Researcher: An arginine in a loop stands out at this site on the WYL domain-containing protein from Rossellomorea marisflavi, with both chains of our antibody Fv gathered around it.

The target: MKLIALSQNEGIKIDIIYFDGESFTKRKILVHHFTEQTVDAYCYLRKAPRTFKTDGILAVSLDSHSLEERSG

The starting Fv: VH: QVQLVQSGAELKKPGSSVKVSCKASGYTFIDYDINWVKQAPGQGLEWIGRIDPGWLVTHYNQDFKDKATLTVDKSTNTAYMELSSLRSEDTAVYYCARGNDEALRDWGQGTLVTVSS VL: DIQMTQSPSTLSASVGDRVTITCKASENVDDYLSWYQQKPGKAPKLLIYGASNLHTGVPSRFSGSGSGTDFTLTISSLQPDDFATYYCGQDYDNTLTFGQGTKVEVK

Here is the predicted structure of the unmutated complex.
Amino acid sequence: MKLIALSQNEGIKIDIIYFDGESFTKRKILVHHFTEQTVDAYCYLRKAPRTFKTDGILAVSLDSHSLEERSG
Amino acid sequence: QVQLVQSGAELKKPGSSVKVSCKASGYTFIDYDINWVKQAPGQGLEWIGRIDPGWLVTHYNQDFKDKATLTVDKSTNTAYMELSSLRSEDTAVYYCARGNDEALRDWGQGTLVTVSS
Amino acid sequence: DIQMTQSPSTLSASVGDRVTITCKASENVDDYLSWYQQKPGKAPKLLIYGASNLHTGVPSRFSGSGSGTDFTLTISSLQPDDFATYYCGQDYDNTLTFGQGTKVEVK
Repeated sequence: MKLIALSQNEGIKIDIIYFDGESFTKRKILVHHFTEQTVDAYCYLRKAPRTFKTDGILAVSLDSHSLEERSG
Repeated sequence: QVQLVQSGAELKKPGSSVKVSCKASGYTFIDYDINWVKQAPGQGLEWIGRIDPGWLVTHYNQDFKDKATLTVDKSTNTAYMELSSLRSEDTAVYYCARGNDEALRDWGQGTLVTVSS
Repeated sequence: DIQMTQSPSTLSASVGDRVTITCKASENVDDYLSWYQQKPGKAPKLLIYGASNLHTGVPSRFSGSGSGTDFTLTISSLQPDDFATYYCGQDYDNTLTFGQGTKVEVK
């Protein structure tokens, strides 16, 4: 969650590995707002807003070639 | 079990319109895109567009932006595709599919739309 | 739009053969590439997502490889159930595009 808060508060793009319950996807996002349950972000792949479930965010990094374990 | 159940076959005259439904069950409707795919007889797959039911964002294949209109009804977990100004070239099977930005994971059974004079 | 070109368009094979189908993208799509199987009169079904990840319930004789522009679907030992048409599809940008399909038929 530390990088998610950093993205929201500092306007920094982050890379995530997202598991939707069935498959993994990779996204570059800019976090607008987050809660314990959801992350509302601008998704650069889709050039549109997206909502991600917080518990589906398995990895977060500042670099598209590196991954950090997310809290939780 | 994820299911996408489409409305039945349609026989239409040129110049008319058709609205195909796709009722979703077995998952949280607003969490995934609904995509629409055309397959003309004996032909390959052609993506029409997608709609995000949560944000109501649509993306269209440029070839279909004046042909197809995608909508959803969140209260019934149903996606719709309307095809306007039907022509013989619009004769095809139309599929809806649940997507997650990498793949079309679950597909409806298809709806045959036949346009004949 | 990103164009996807499959090779070959038609492939004749026997049960037990190793089958390889290729898909080339006109632009980089990273690993946002999927493979689908379709039998006559039925909807397509997902085989591979993210270039190389086997979808749930798909037999392990199917595998995918590649990244960027060049992708391959391999069937290690063709079974009778595998005679079908195969499509690749990319979803890297806001316009999903499919290859033209590869029909795998009995030799």

Modeller: That is R46, beside strands carrying R27, R50 and K53 and an acidic loop with D20 and E22. Target residues have no prefix, H: and L: mark the heavy and light chains, and numbering is sequential along each chain. Every structure and binding effect here is a computed estimate, not a measurement.

Researcher: H:D33 forms a salt bridge with R50, H:R98 with E22, H:R105 with D20 and E22, and L:D31 with K26. How would binding shift with H:D33E, H:R98I, H:R105W and L:D31Y?

Modeller: It would likely weaken greatly, and no reliable pose emerges. Losing so much charge pairing is a plausible cause, though no single mutation can be blamed.

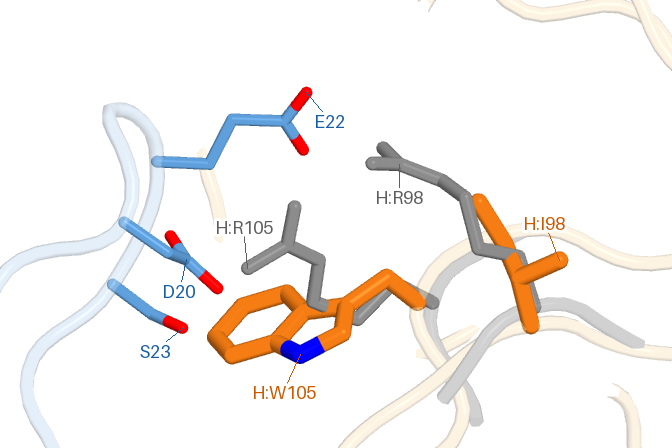
H:R105W and H:R98I laid onto the earlier pose near D20, E22 and S23, with old side chains gray, new ones orange and target residues blue. Only one of the repeated predictions is pictured each time, with dashes for its possible hydrogen bonds; some don't hold up in repeat predictions, and the text doesn't count them.

Researcher: H:D101 pairs with R27, R46 and R50. L:Y32 hydrogen-bonds to the K26 backbone and rests on L45, while framework L:Y49 lies against S23. How do H:D101T, L:Y32G and L:Y49Q affect recognition?

Modeller: Predicted recognition suffers badly, leaving the placement uncertain. The arginine cluster loses a counter-charge just as aromatic surface disappears, and either could matter.

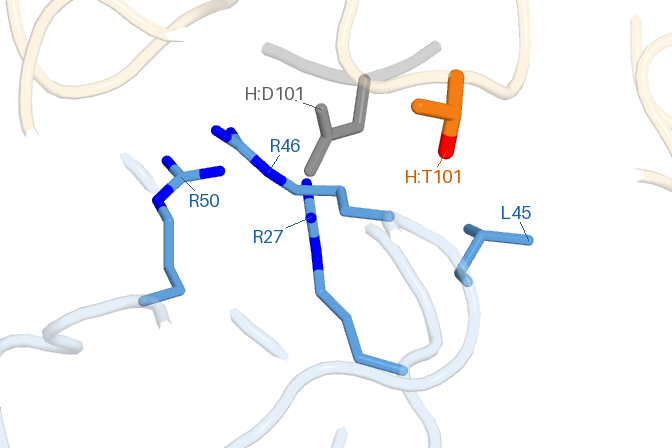
H:D101T beside R27, L45, R46 and R50.

Researcher: L:N94, in CDR-L3, sits against R46 and hydrogen-bonds to its backbone. Does L:N94Q make it bind better?

Modeller: No, it is predicted to bind worse, with no dependable pose. Glutamine keeps the amide but adds a carbon, perhaps overshooting that backbone.

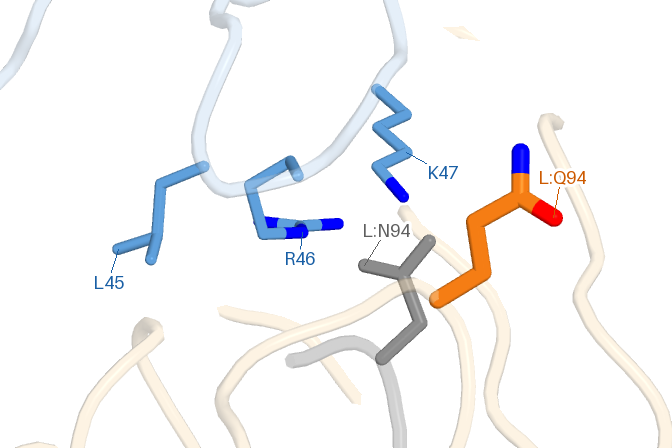
L:N94Q beside L45, R46 and K47.

Researcher: What happens with L:Y32N alone, replacing the CDR-L1 tyrosine that meets K26 and L45?

Modeller: Predicted binding gets weaker and the docking is unsettled. Asparagine can hydrogen-bond, but probably cannot cover a leucine as a broad ring does.

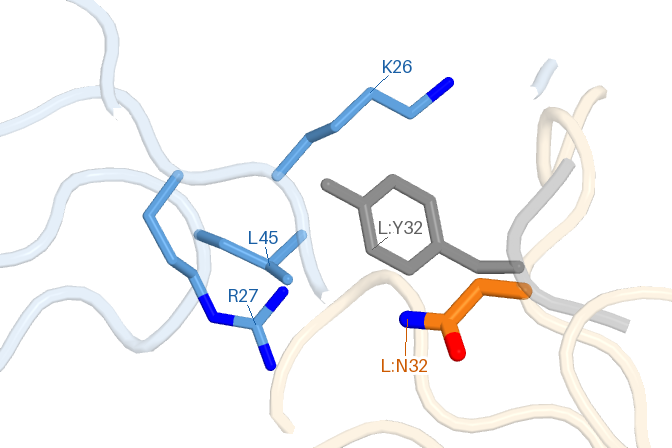
L:Y32N beside K26, R27 and L45.

Researcher: H:E102, in CDR-H3, leans on T25 without a salt bridge. How would binding shift with H:E102Q?

Modeller: It would probably strengthen, so this becomes the baseline. Glutamine keeps the T25 contact and adds hydrogen bonds to S23 and the F24 backbone. An amide can donate as well as accept, which may suit this uncharged stretch. The gain comes despite H:D101 losing its backbone hydrogen bond to R46, and H:R105 its bridge to D20.

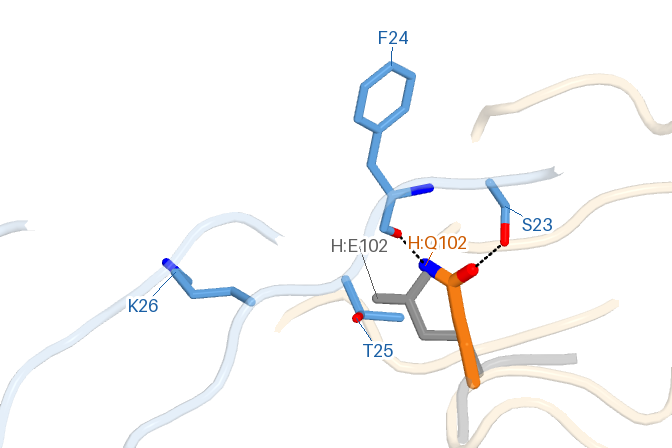
H:E102Q beside S23, F24, T25 and K26.

Researcher: H:D101 still bridges R27, R46 and R50. What does H:D101E do to recognition?

Modeller: Recognition suffers in the prediction. Glutamate still pairs with R27 and R50, but the R46 salt bridge goes, as does L:D91's backbone hydrogen bond to R46. In these surroundings, the extra length seems to disturb the hold on that arginine.

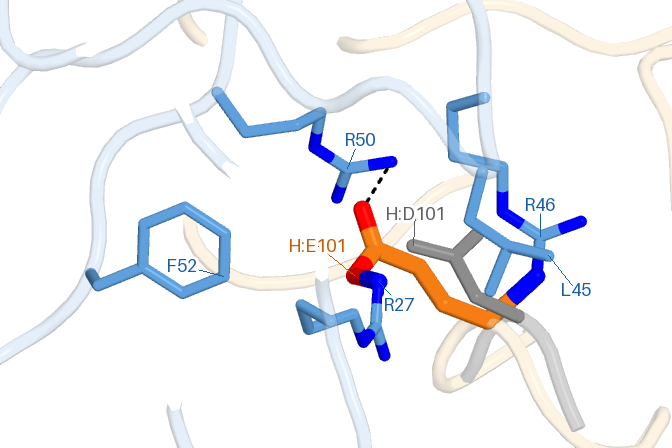
H:D101E beside R27, L45, R46, R50 and F52.

Researcher: H:D31 pairs with K53 and H:R98 with E22, and H:N100 hydrogen-bonds to S23. Do H:D31K, H:R98H and H:N100H improve binding?

Modeller: No, modelled binding is far worse, and the Fv finds no clear position. Lysine would face another lysine, and a mostly neutral histidine is a poor substitute for arginine opposite E22. Their shares are unknown.

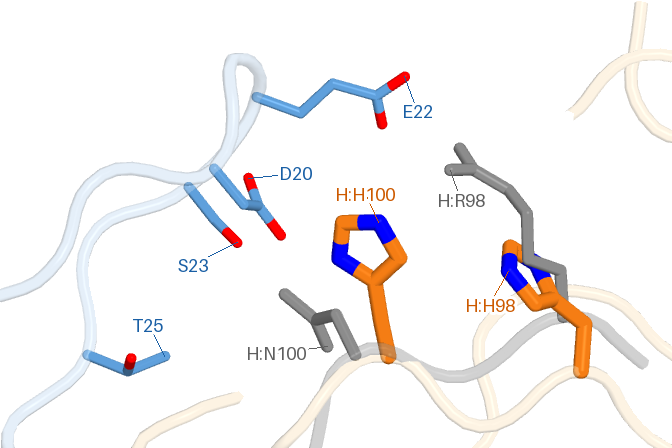
H:N100H and H:R98H near D20, E22, S23 and T25.

Researcher: H:D52 bridges R50, H:D101 the arginine cluster, and H:R105 E22. What happens with H:D52Y, H:D101G and H:R105K?

Modeller: Expected binding falls sharply, without a trustworthy pose. Lysine preserves its charge, but removing the acids probably leaves the target's arginines undercompensated.

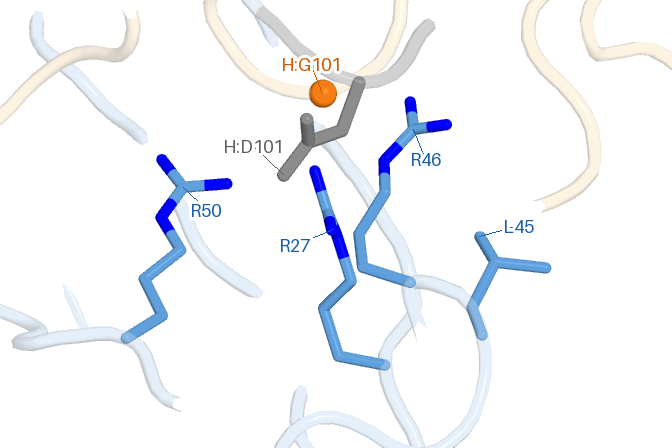
H:D101G beside R27, L45, R46 and R50.

Researcher: L:D91 holds R46 through a salt bridge and a backbone hydrogen bond. How would binding shift with L:D91E plus H:D31S, H:R98N and H:D101Y, at the partners of K53, E22 and the arginines?

Modeller: It would likely be much weaker, and the arrangement is unresolved. The heavy-chain mutations all remove paired charges, so this says little about L:D91E itself.

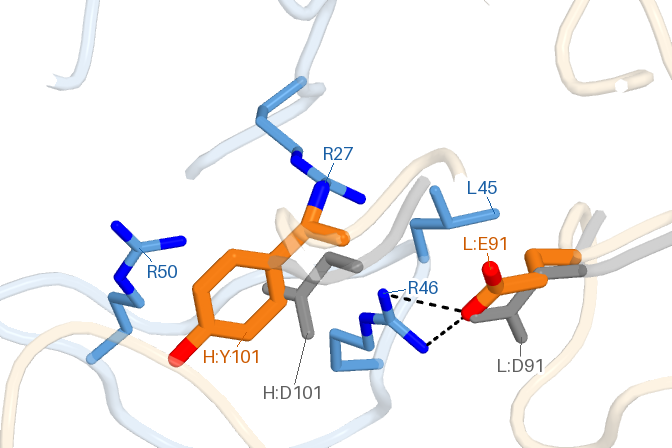
H:D101Y and L:D91E near R27, L45, R46 and R50.

Researcher: H:Y32 lies on D20 and bonds to its backbone, and L:Y92 only grazes L45 and R46. How is recognition affected by H:Y32S and L:Y92F, with H:D101G at the arginines and L:Y32F at K26 and L45?

Modeller: It is predicted to suffer heavily, with no convincing complex. Losing the central acid again is a suspect, but a ring and the tyrosine hydroxyls go too.

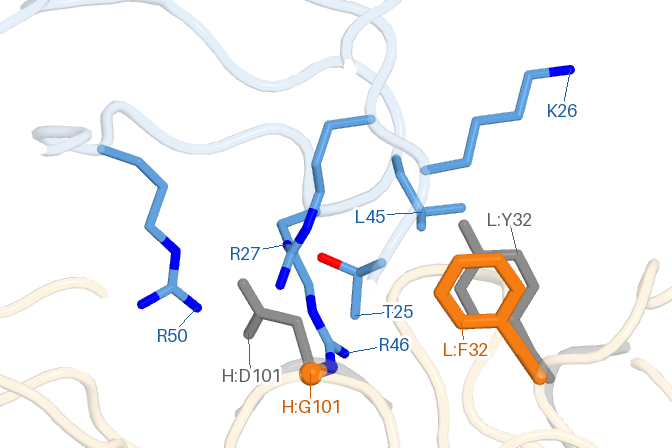
H:D101G and L:Y32F near T25, K26, R27, L45, R46 and R50.

Researcher: H:V57 touches P49, L:Y49 touches S23, and L:N94 meets R46. Do H:V57P, L:Y49W and L:N94Y help?

Modeller: No, computed binding drops steeply, and no firm pose remains. Proline could distort CDR-H2 and the larger rings could crowd their neighbours, but that is conjecture.

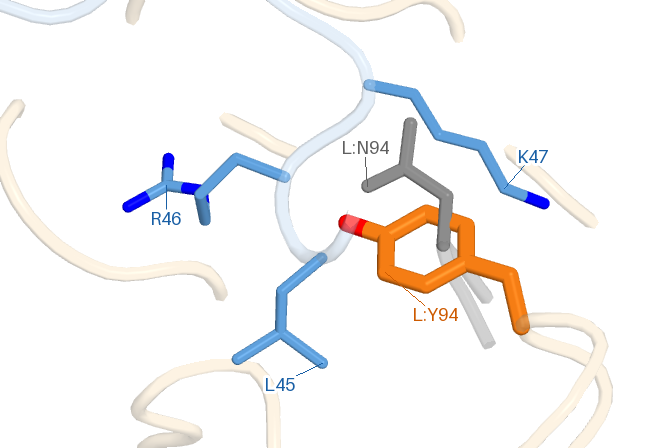
L:N94Y beside L45, R46 and K47.

Researcher: What happens with just H:R98D, at the base of CDR-H3, where the arginine pairs with E22?

Modeller: Predicted binding gets far weaker, and the Fv cannot be placed reliably. An acid replacing the partner of E22 presumably turns attraction into repulsion, though the loop's shape could also change.

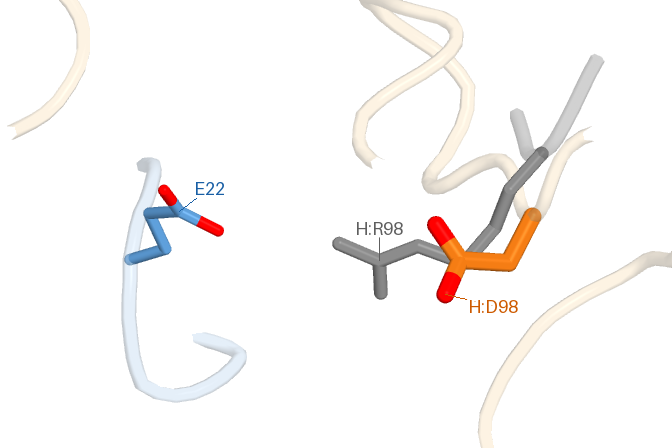
H:R98D beside E22.

Researcher: H:Y32 contacts D20, L:Y49 contacts S23, and L:D91 bridges R46. How would binding shift with H:Y32L, L:Y49K and L:D91N?

Modeller: It would likely weaken a great deal, with the pose in doubt. Asparagine cannot supply R46 with a counter-charge, although the lost tyrosines may contribute too.

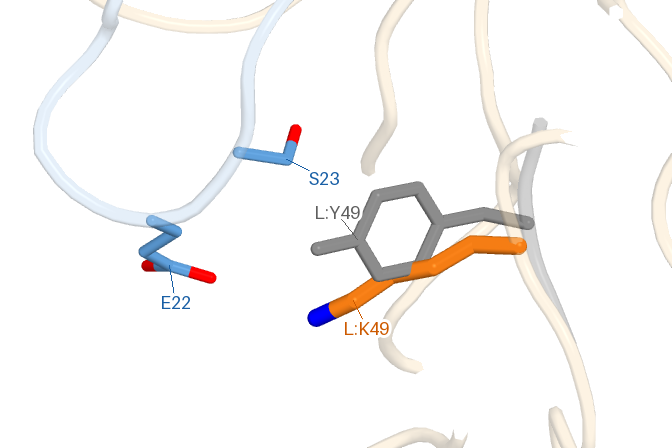
L:Y49K beside E22 and S23.

Researcher: H:Y32 meets D20, and L:Y32 meets K26 and L45. H:G54 has no lasting contact, and L:D93 now just brushes R46 and K47. What do H:Y32R, H:G54H, L:Y32W and L:D93G do to recognition?

Modeller: Predicted recognition improves, making this the baseline. H:R32 keeps the bond to the D20 backbone, H:H54 hydrogen-bonds to T51, and L:G93 makes a backbone hydrogen bond to R46. L:W32 gives up the K26 bond but spreads over T25, R27 and L45, and L:Y92 settles onto L45.

Meanwhile H:D101 shifts from R46 toward D20, gaining a backbone hydrogen bond but approaching a like charge. H:Q102 loses its F24 bond, and L:Y49 leaves S23. Broader packing and new hydrogen bonds may outweigh these costs, but the credit belongs to the group.

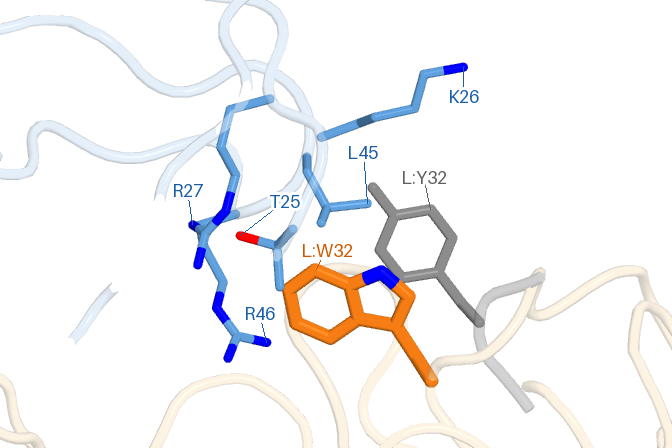
L:Y32W beside T25, K26, R27, L45 and R46.

Researcher: H:R50, in CDR-H2, sits close to the like-charged R46. Does H:R50Q make it bind better?

Modeller: No, the prediction is worse. Glutamine makes no persistent target contact, while L:W32 gains contact with R46. Relieving repulsion ought to help, so the contacts don't explain this result.

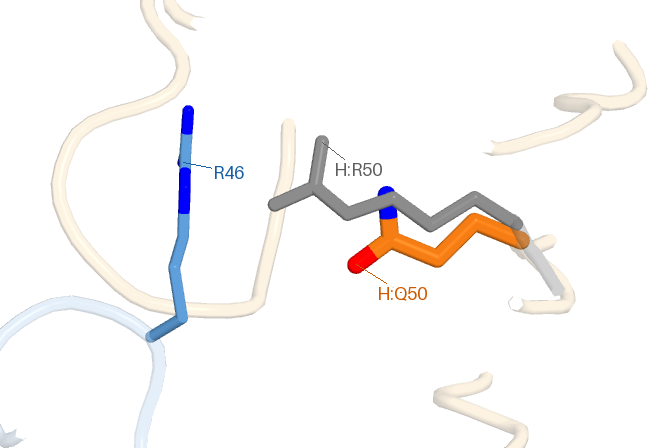
H:R50Q beside R46.

Researcher: H:D31 pairs with K53, and H:T58 has no regular contact. H:D101 now bridges only R27 and bonds to D20 through backbone. What happens with H:D31E, H:T58A and H:D101E?

Modeller: Predicted binding improves, and all of these carry into the baseline. H:E31 keeps the K53 bridge and H:A58 stays off the target. H:E101 retains R27, reaches R50 and adds a backbone hydrogen bond to R46, though it remains near D20. H:D101E alone hurt earlier, so its reach may suit the shifted interface, or the accompanying mutations may supply the gain.

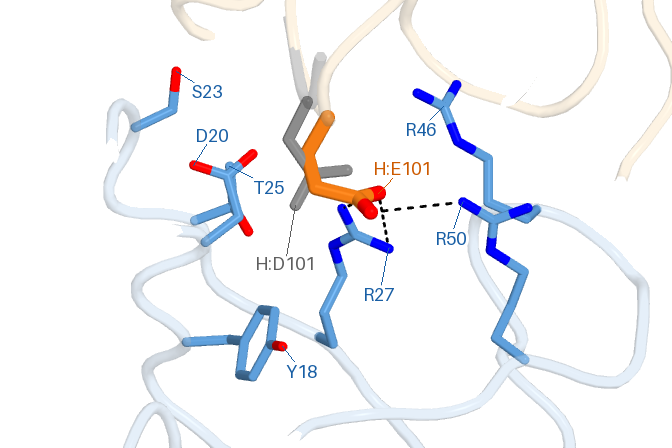
H:D101E beside Y18, D20, S23, T25, R27, R46 and R50.

Researcher: H:R105, in CDR-H3, lies against E22 and forms a salt bridge with it. How would binding shift with H:R105E?

Modeller: It would likely weaken sharply. Glutamate ends up near E22, and H:N100 loses its hydrogen bond to S23, although L:Y49 regains contact there. Repulsion in place of a salt bridge is the likely reason.

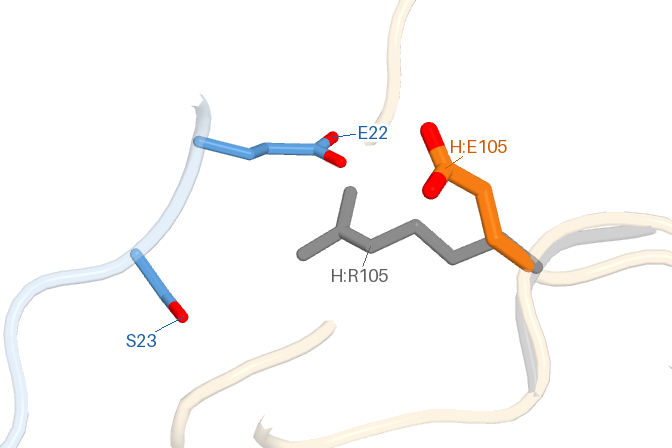
H:R105E beside E22 and S23.

Researcher: Which design comes out best overall?

Modeller: The one carrying H:D31E, H:Y32R, H:G54H, H:T58A, H:D101E, H:E102Q, L:Y32W and L:D93G. It is predicted to bind far better than the start, with a confidently modelled interface.

Its sequence: VH: QVQLVQSGAELKKPGSSVKVSCKASGYTFIERDINWVKQAPGQGLEWIGRIDPHWLVAHYNQDFKDKATLTVDKSTNTAYMELSSLRSEDTAVYYCARGNEQALRDWGQGTLVTVSS VL: DIQMTQSPSTLSASVGDRVTITCKASENVDDWLSWYQQKPGKAPKLLIYGASNLHTGVPSRFSGSGSGTDFTLTISSLQPDDFATYYCGQDYGNTLTFGQGTKVEVK

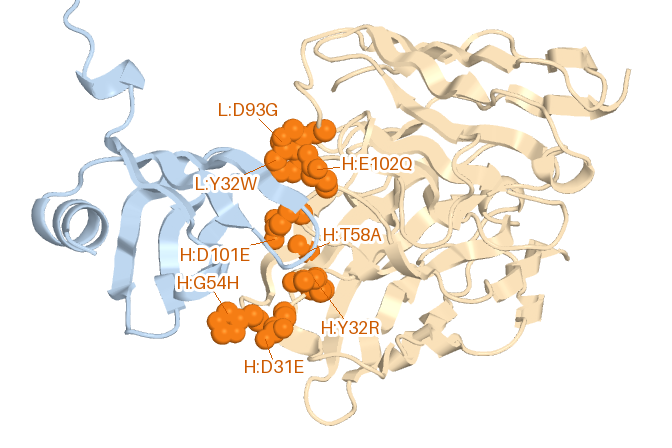
The whole final complex, with the target pale blue, the binder pale orange and side chains that differ from the start as orange spheres.

Researcher: So what does this target want from a binder?

Modeller: The predictions favor matching charges patch by patch. The best design sets acids against the basic residues: H:E101 at R27 and R50, H:D33 and H:D52 at R50, L:D91 at R46, and H:E31 at K53. Opposite E22 it has H:R105. Between the charges, neutral polar side chains suit H:100 and H:102 near S23 and T25, while L:W32 covers L45 and H:W55 covers P49. Several of these are never varied alone, so their support is less direct.

The predictions argue against acids at H:98 or H:105, a small residue at L:32, a longer one at L:94, and swapping H:R50 for glutamine merely because it looks repulsive. Every design lacking an acid at H:101 fares badly, always alongside other mutations, and the better length for that acid appears to depend on its surroundings.